Side-chain changes in an antibody Fv directed at an actinomycete acyltransferase

A surface that mixes hydrophobic side chains, charged residues and exposed backbone asks a binder to cover nonpolar patches without leaving polar groups buried and unpaired. The target, an acyltransferase from Actinomycetes, presents such a site on its strands and adjoining loops. Every structure and binding outcome described here comes from computation, and nothing has been measured.

The target sequence, possibly a single domain of the enzyme, is: MFCTCSHAIGSESQRAGPATVQSIVVGDGAWVGARSILMPGSVVGTGTIVAAGSVVTGVCSANSLYAGVPARWVRDL

The starting Fv is: VH: EVKLEESGGGLVQPGGSMKLSCVASGFTFSKLQMNWVRQSPEKGLEWVAEIAPKERNYGTHYAESVKGRFTISRDDSKSSVYLQMNNLRPEDTGIYYCTRETRIGFDYWGQGTLVTVSA VL: DIVLTQSPASLAVSLGQRATISCRASESLTIGGKKFLNWFQQKPGQPPKLLIYSASKLESGVPARFSGSGSGTDFSLNIHPMEEDDIAMYFCQQDYQPLRTFGGGTKLEIK

Folding the sequences together gives this model.
Amino acid sequence: MFCTCSHAIGSESQRAGPATVQSIVVGDGAWVGARSILMPGSVVGTGTIVAAGSVVTGVCSANSLYAGVPARWVRDL
Amino acid sequence: EVKLEESGGGLVQPGGSMKLSCVASGFTFSKLQMNWVRQSPEKGLEWVAEIAPKERNYGTHYAESVKGRFTISRDDSKSSVYLQMNNLRPEDTGIYYCTRETRIGFDYWGQGTLVTVSA
Amino acid sequence: DIVLTQSPASLAVSLGQRATISCRASESLTIGGKKFLNWFQQKPGQPPKLLIYSASKLESGVPARFSGSGSGTDFSLNIHPMEEDDIAMYFCQQDYQPLRTFGGGTKLEIK
């Protein structure tokens, strides 16, 4: 599953029902870089940037840059 | 006034061990990420290791060239960060800087401590 | 790893003139309107000192004769007018990836 910047995935449109699928949550104002992968159960916090080519496996705090495979905190914004 | 003061450098033989210390003052040490960055004529500036503050569970990460040999740690009660260096190689020779990390990056560096690894 | 290539390796500039130092990244450092490229100055016997962060924002206490610009993969540090106090090594650095990397440096001298 891919998430690219400026696509609908960079918004709250990624909700899934709890009974059959682990949801992906993307907070308001988040930016998901091109060719990034958001794994099931991932959370991208409000205002957070995920660098291009990252793999998000957990919770990214708000207002931060996350990058890498797996993505990890790089700095506050 | 912000201060970072490194110590513990010196001459060591290949395969040896050394522990660097950095004492901080003038800011809320426990809230900031700390890093070690080294500098050599051959490789220039290289980021070595990071340790997150308590709020990010003291998470640590290392440059690939030092992983498994170096361990970063901190003691918030002493406002100190440490770098334990084991199985040292000539390539590890350089000046080791302790840096703090804020929203604008590596905004304050210590004076550095020289580590020389030579037979 | 993101490779940062600085040019020139060495630069001599007359007092009062303009010095321009380039930094090229192996991949874009711009995302979401933000730029993850910083500039450092290092004088002999001293640690690096942060000059510019986010490509163009001056650190506190840095004279206005320093400026930064660029986006994507291409960035510049500009010093105008050149003063004697500006003799130093200059390094670009990226904080786009967790493995922060530095350029090879540019030695700036008075012509």

Numbering is sequential along each chain, without an antibody scheme. Binder residues are marked VH or VL, and target residues have no prefix. Initially, VL lies against the nonpolar W31, I49, A51, L65 and L77, while both chains meet the strand from R72 to D76.

The first round introduces VL I31A/D95L, and predicted affinity rises. In CDR-L1, the alanine still touches W31 but gives up the isoleucine's contacts with I49 and A51. In CDR-L3, leucine rests against R75 without the aspartate's salt bridge, and VH E101 pairs with R75 instead. VH R56 also gains hydrogen bonds to S61 and Y66. The replacement salt bridge may make the aspartate dispensable, although neither change is tested alone. Both enter the working design.

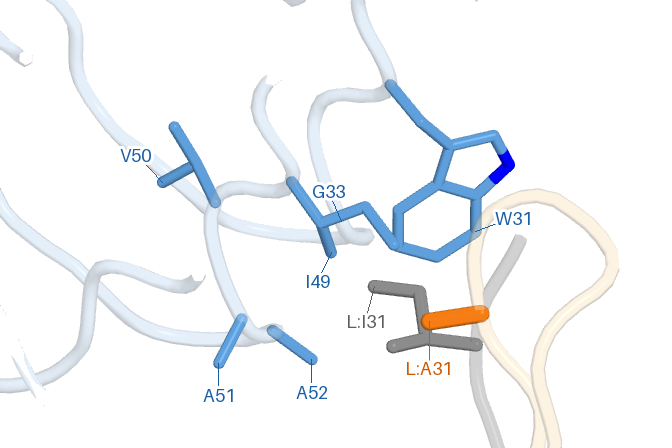
VL I31A near W31, I49 and A51, with the old side chain gray, the new one orange and target residues blue. Here and below, any dashes link polar atoms that lie close in one sampled model; only those that persist from model to model count as bonds in the text.

Next, VL G32V/Y96L is expected to hurt. Valine in CDR-L1 adds packing against W31 and I49. Leucine in CDR-L3 retains the tyrosine's contacts with A51 and L65 but cannot reproduce its hydrogen bond to the A52 backbone. The newly acquired polar bonds of VH R56 and VH E101 also disappear, and these losses may outweigh the added packing. The pair is dropped.

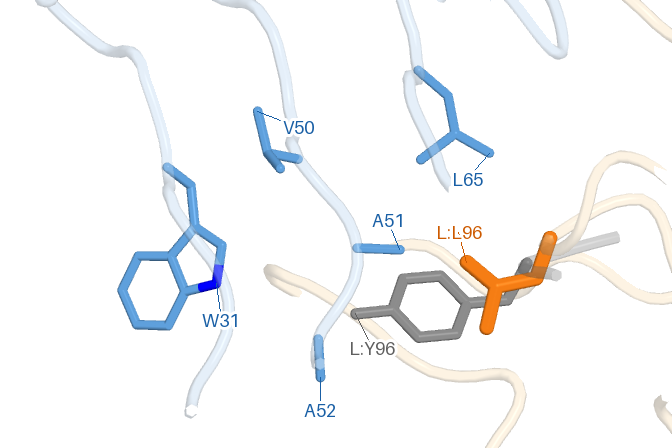
VL Y96L beside A51, A52 and L65.

With VL F36Y, predicted affinity falls sharply. The CDR-L1 phenylalanine sits against I49, L65 and L77, where an added hydroxyl could be crowded or lack a polar partner. The variant cannot be placed reliably on the target, so this explanation rests on the original contacts. Phenylalanine stays.

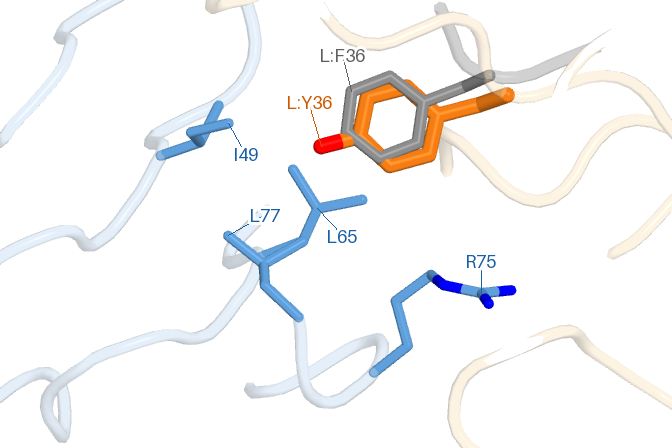
VL F36Y among I49, L65, R75 and L77.

The fourth round, VH R56S in CDR-H2, is expected to hurt. Serine still touches W73 but loses the arginine's hydrogen bonds to S61 and Y66. Elsewhere, VH T102 and VH R103 lose backbone hydrogen bonds to R75, while VH Q33 gains a bond to the V74 backbone. A side chain this small may cover the W73 ring less well, and the working design keeps arginine.

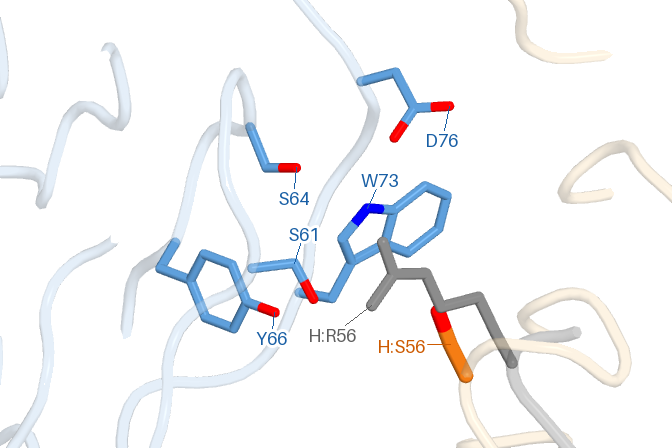
VH R56S with S61, Y66 and W73.

Combining VH T102L with the reversion VL A31I lowers predicted affinity. The threonine in CDR-H3 makes a backbone hydrogen bond to R75, whereas leucine has no lasting contact with the target. Isoleucine reaches I49 again, but VL K34 leaves that residue and VH H61 loses a hydrogen bond to R72. The cost cannot be assigned to either change, and neither is kept.

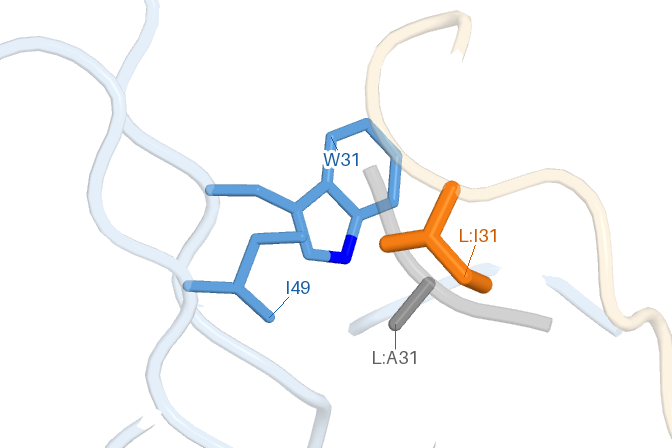
VL A31I next to W31 and I49.

Predicted affinity falls when VH R56V accompanies VL Y96L. Valine remains against W73 without bonding to S61 or Y66. Leucine loses the bond to the A52 backbone and only grazes A51 and L65. Both changes replace a large, hydrogen-bonding side chain with a smaller aliphatic one, which plausibly loosens the fit. The working design stands.

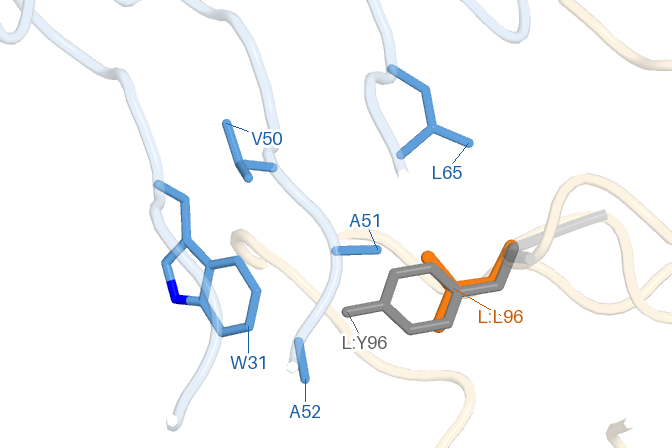
VL Y96L near W31, A51, A52 and L65.

In round seven, VL G32S is expected to hurt. Serine packs against W31 and I49, which glycine hardly reaches, yet VH R56 loses its bonds to S61 and Y66, and VH T102 its backbone bond to R75. The earlier valine variant also loses the VH R56 bonds, suggesting that a side chain here shifts how the whole Fv sits. Glycine is retained.

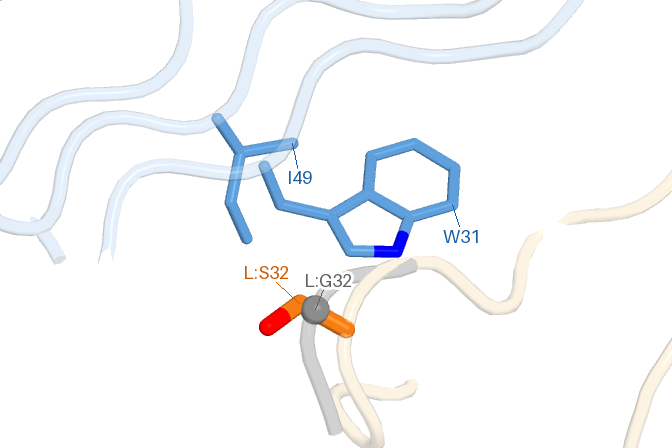
VL G32S beside W31 and I49.

Pairing VH R103Y with VL L95H brings a fall in predicted affinity. Tyrosine in CDR-H3 keeps the arginine's contact with L77 but loses D76 and the backbone hydrogen bond to R75. VH T102 loses its bond to R75 too. Histidine stays against R75 and adds a backbone hydrogen bond, apparently too little compensation for the detachment of CDR-H3. Both are set aside.

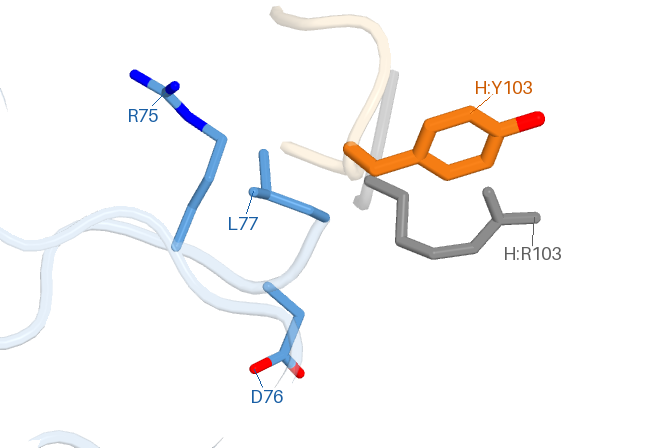
VH R103Y alongside R75, D76 and L77.

The ninth round tries VL P98Y, which is expected to hurt. Proline in CDR-L3 touches A67, R72 and V74, while the larger tyrosine touches only V74. The compact proline ring probably fits this spot better and may also hold the loop in shape, so it remains.

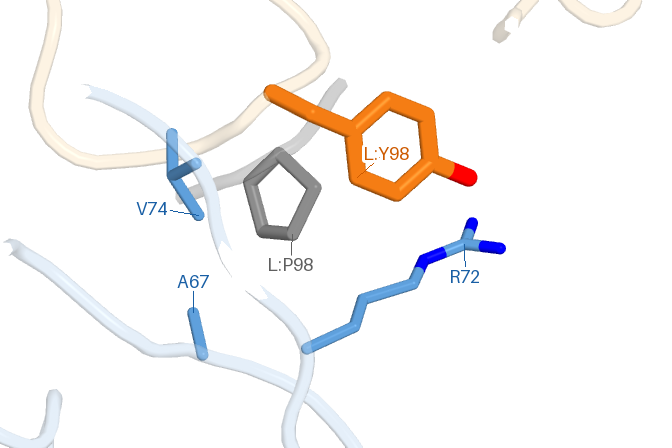
VL P98Y with A67, R72 and V74.

After VL F36V/Q97G, predicted affinity falls steeply, and no dependable model of the complex emerges. Valine may be too short to span I49, L65 and L77 as phenylalanine does. The glutamine only brushes A51, A52 and A67, but glycine could make CDR-L3 more flexible. These effects cannot be separated, and the pair is discarded.

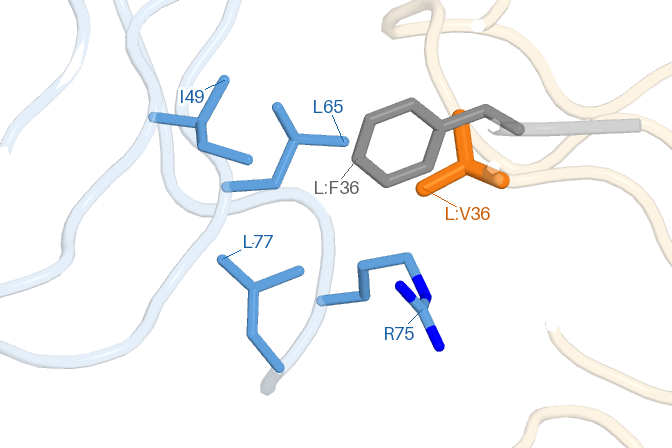
VL F36V near I49, L65 and L77.

The adjacent changes VL A31F/G32Y are expected to hurt greatly. In the working design, alanine touches W31 and glycine lies at the edge of W31 and I49. Two aromatic rings may overcrowd this part of CDR-L1, though the variant's placement is too uncertain to show a clash. The small residues stay.

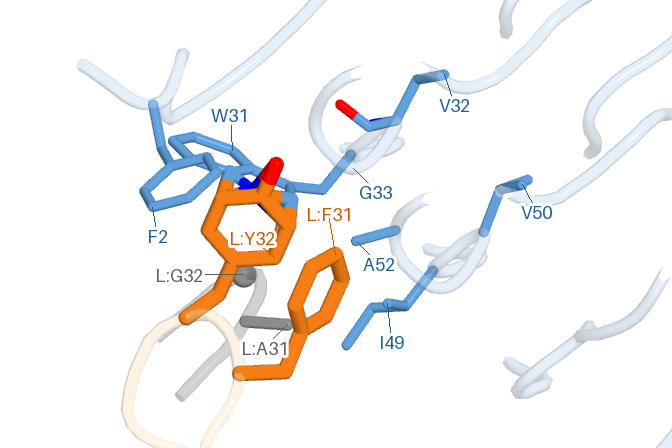
VL A31F/G32Y with W31, G33, I49 and A52.

Round twelve combines VH I104V with VL R100W and is expected to help. The CDR-H3 isoleucine is only marginally in contact with R75, and valine makes no persistent contact. In CDR-L3, tryptophan packs against V74, whose backbone previously accepted a hydrogen bond from the arginine. VH Q33 now bonds to that backbone and VH R56 gains a salt bridge to D76, although CDR-H3 loses its backbone bonds to R75. Covering V74 while keeping its backbone paired is a plausible benefit, but the tryptophan's share is not isolated. Both changes are carried forward.

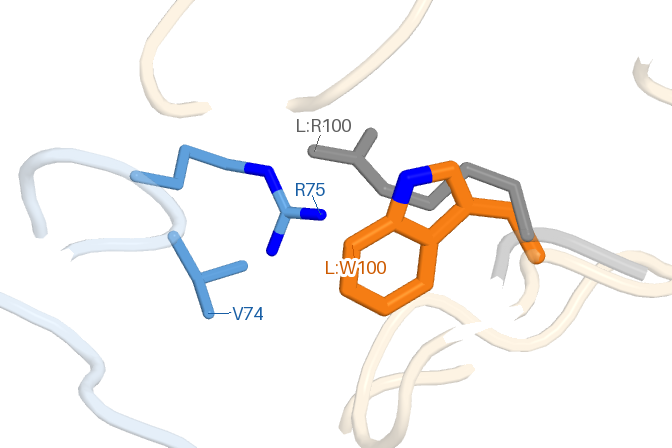
VL R100W beside V74 and R75.

VH R56H together with VL K34R leaves predicted affinity about the same. Histidine gives up the bonds to S61, Y66 and D76, but lies against W73 and hydrogen-bonds to it. The CDR-L1 arginine touches L77 as well as the lysine's partner I49, and VH E55 no longer sits near the like-charged D76. Gains and losses appear to balance, and the pair is not adopted.

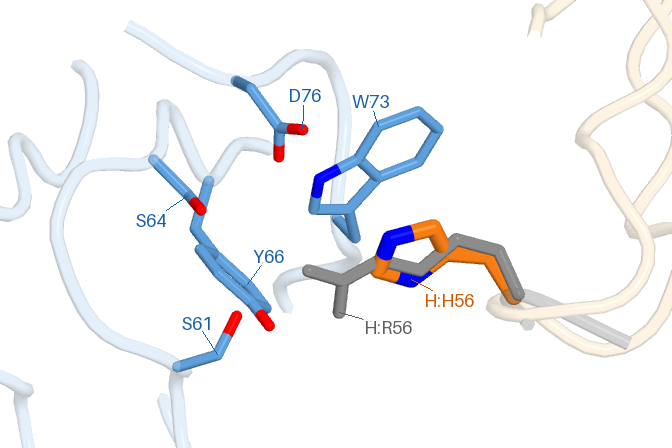
VH R56H near S61, Y66, W73 and D76.

With VH Q33K in CDR-H1, predicted affinity rises. Like glutamine, lysine lies against W73 and hydrogen-bonds to the V74 backbone. It also puts a positive charge near R72, which would ordinarily be unfavorable, so the contacts do not explain the gain. Lysine joins the working design.

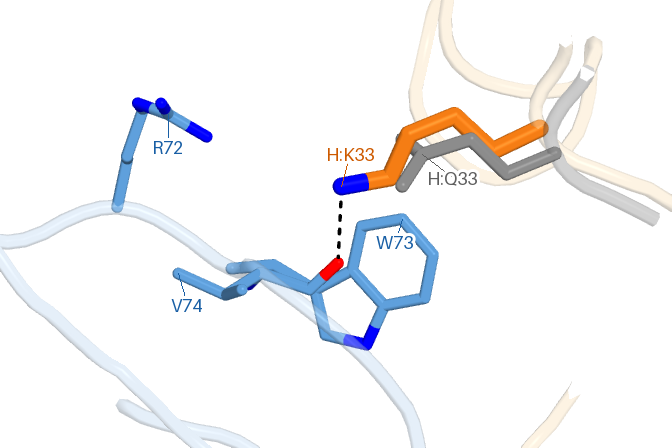
VH Q33K alongside R72, W73 and V74.

Round fifteen tests VH R56H alone, with little change in predicted affinity. Histidine keeps the W73 packing and loses the bonds to S61, Y66 and D76, while VL E27 gains a salt bridge to R35. Taken with the serine and valine variants, this suggests that a flat group against W73 matters more than those bonds. The working design retains arginine.

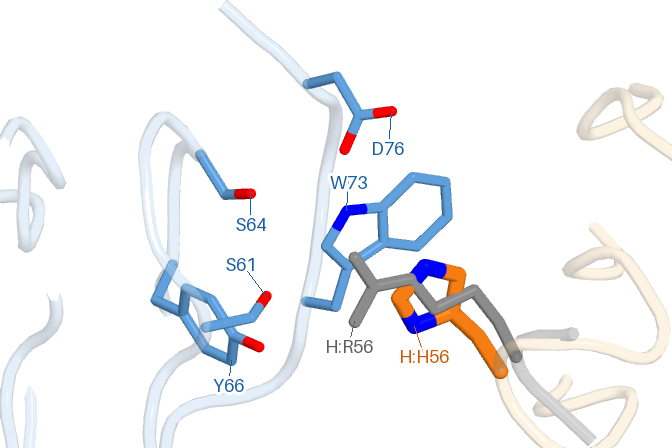
VH R56H with S61, S64, Y66, W73 and D76.

The best design carries VH Q33K/I104V and VL I31A/D95L/R100W. Its interface is modelled with confidence, and its predicted affinity is far above that of the starting Fv.

Its sequence is: VH: EVKLEESGGGLVQPGGSMKLSCVASGFTFSKLKMNWVRQSPEKGLEWVAEIAPKERNYGTHYAESVKGRFTISRDDSKSSVYLQMNNLRPEDTGIYYCTRETRVGFDYWGQGTLVTVSA VL: DIVLTQSPASLAVSLGQRATISCRASESLTAGGKKFLNWFQQKPGQPPKLLIYSASKLESGVPARFSGSGSGTDFSLNIHPMEEDDIAMYFCQQLYQPLWTFGGGTKLEIK

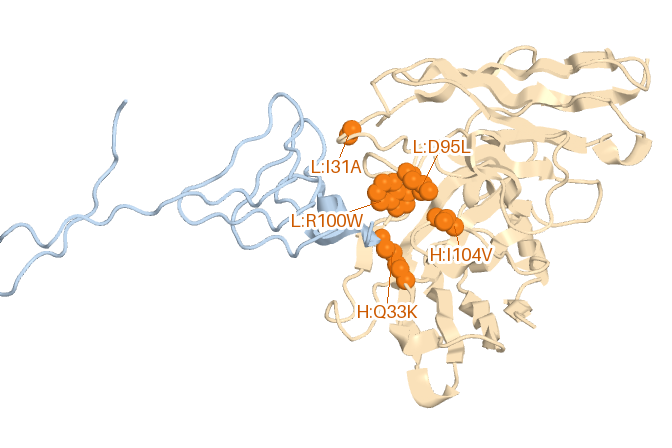
The final complex, with the target pale blue, the binder pale orange and side chains that differ from the start as orange spheres.

On the hydrophobic side of this site, the predictions favor phenylalanine at VL 36 against I49, L65 and L77, with alanine and glycine at VL 31 and 32 near W31. In CDR-L3 they favor tyrosine at VL 96, which combines packing with a bond to the A52 backbone, and proline at VL 98 against A67. Leucine at VL 95 against R75 and tryptophan at VL 100 over V74 are supported only as members of paired changes.

Along the charged strand, the predictions favor lysine at VH 33 beside W73 and V74, and arginine or histidine at VH 56 against W73. In the model, VH E50 and VH E101 pair with R72 and R75, and VH R103 covers D76 and L77. The predictions argue against adding a hydroxyl at VL 36, enlarging VL 31 and 32, or placing a small side chain at VH 56. They favor a fit that keeps both chains seated over extra local packing that costs polar contacts elsewhere.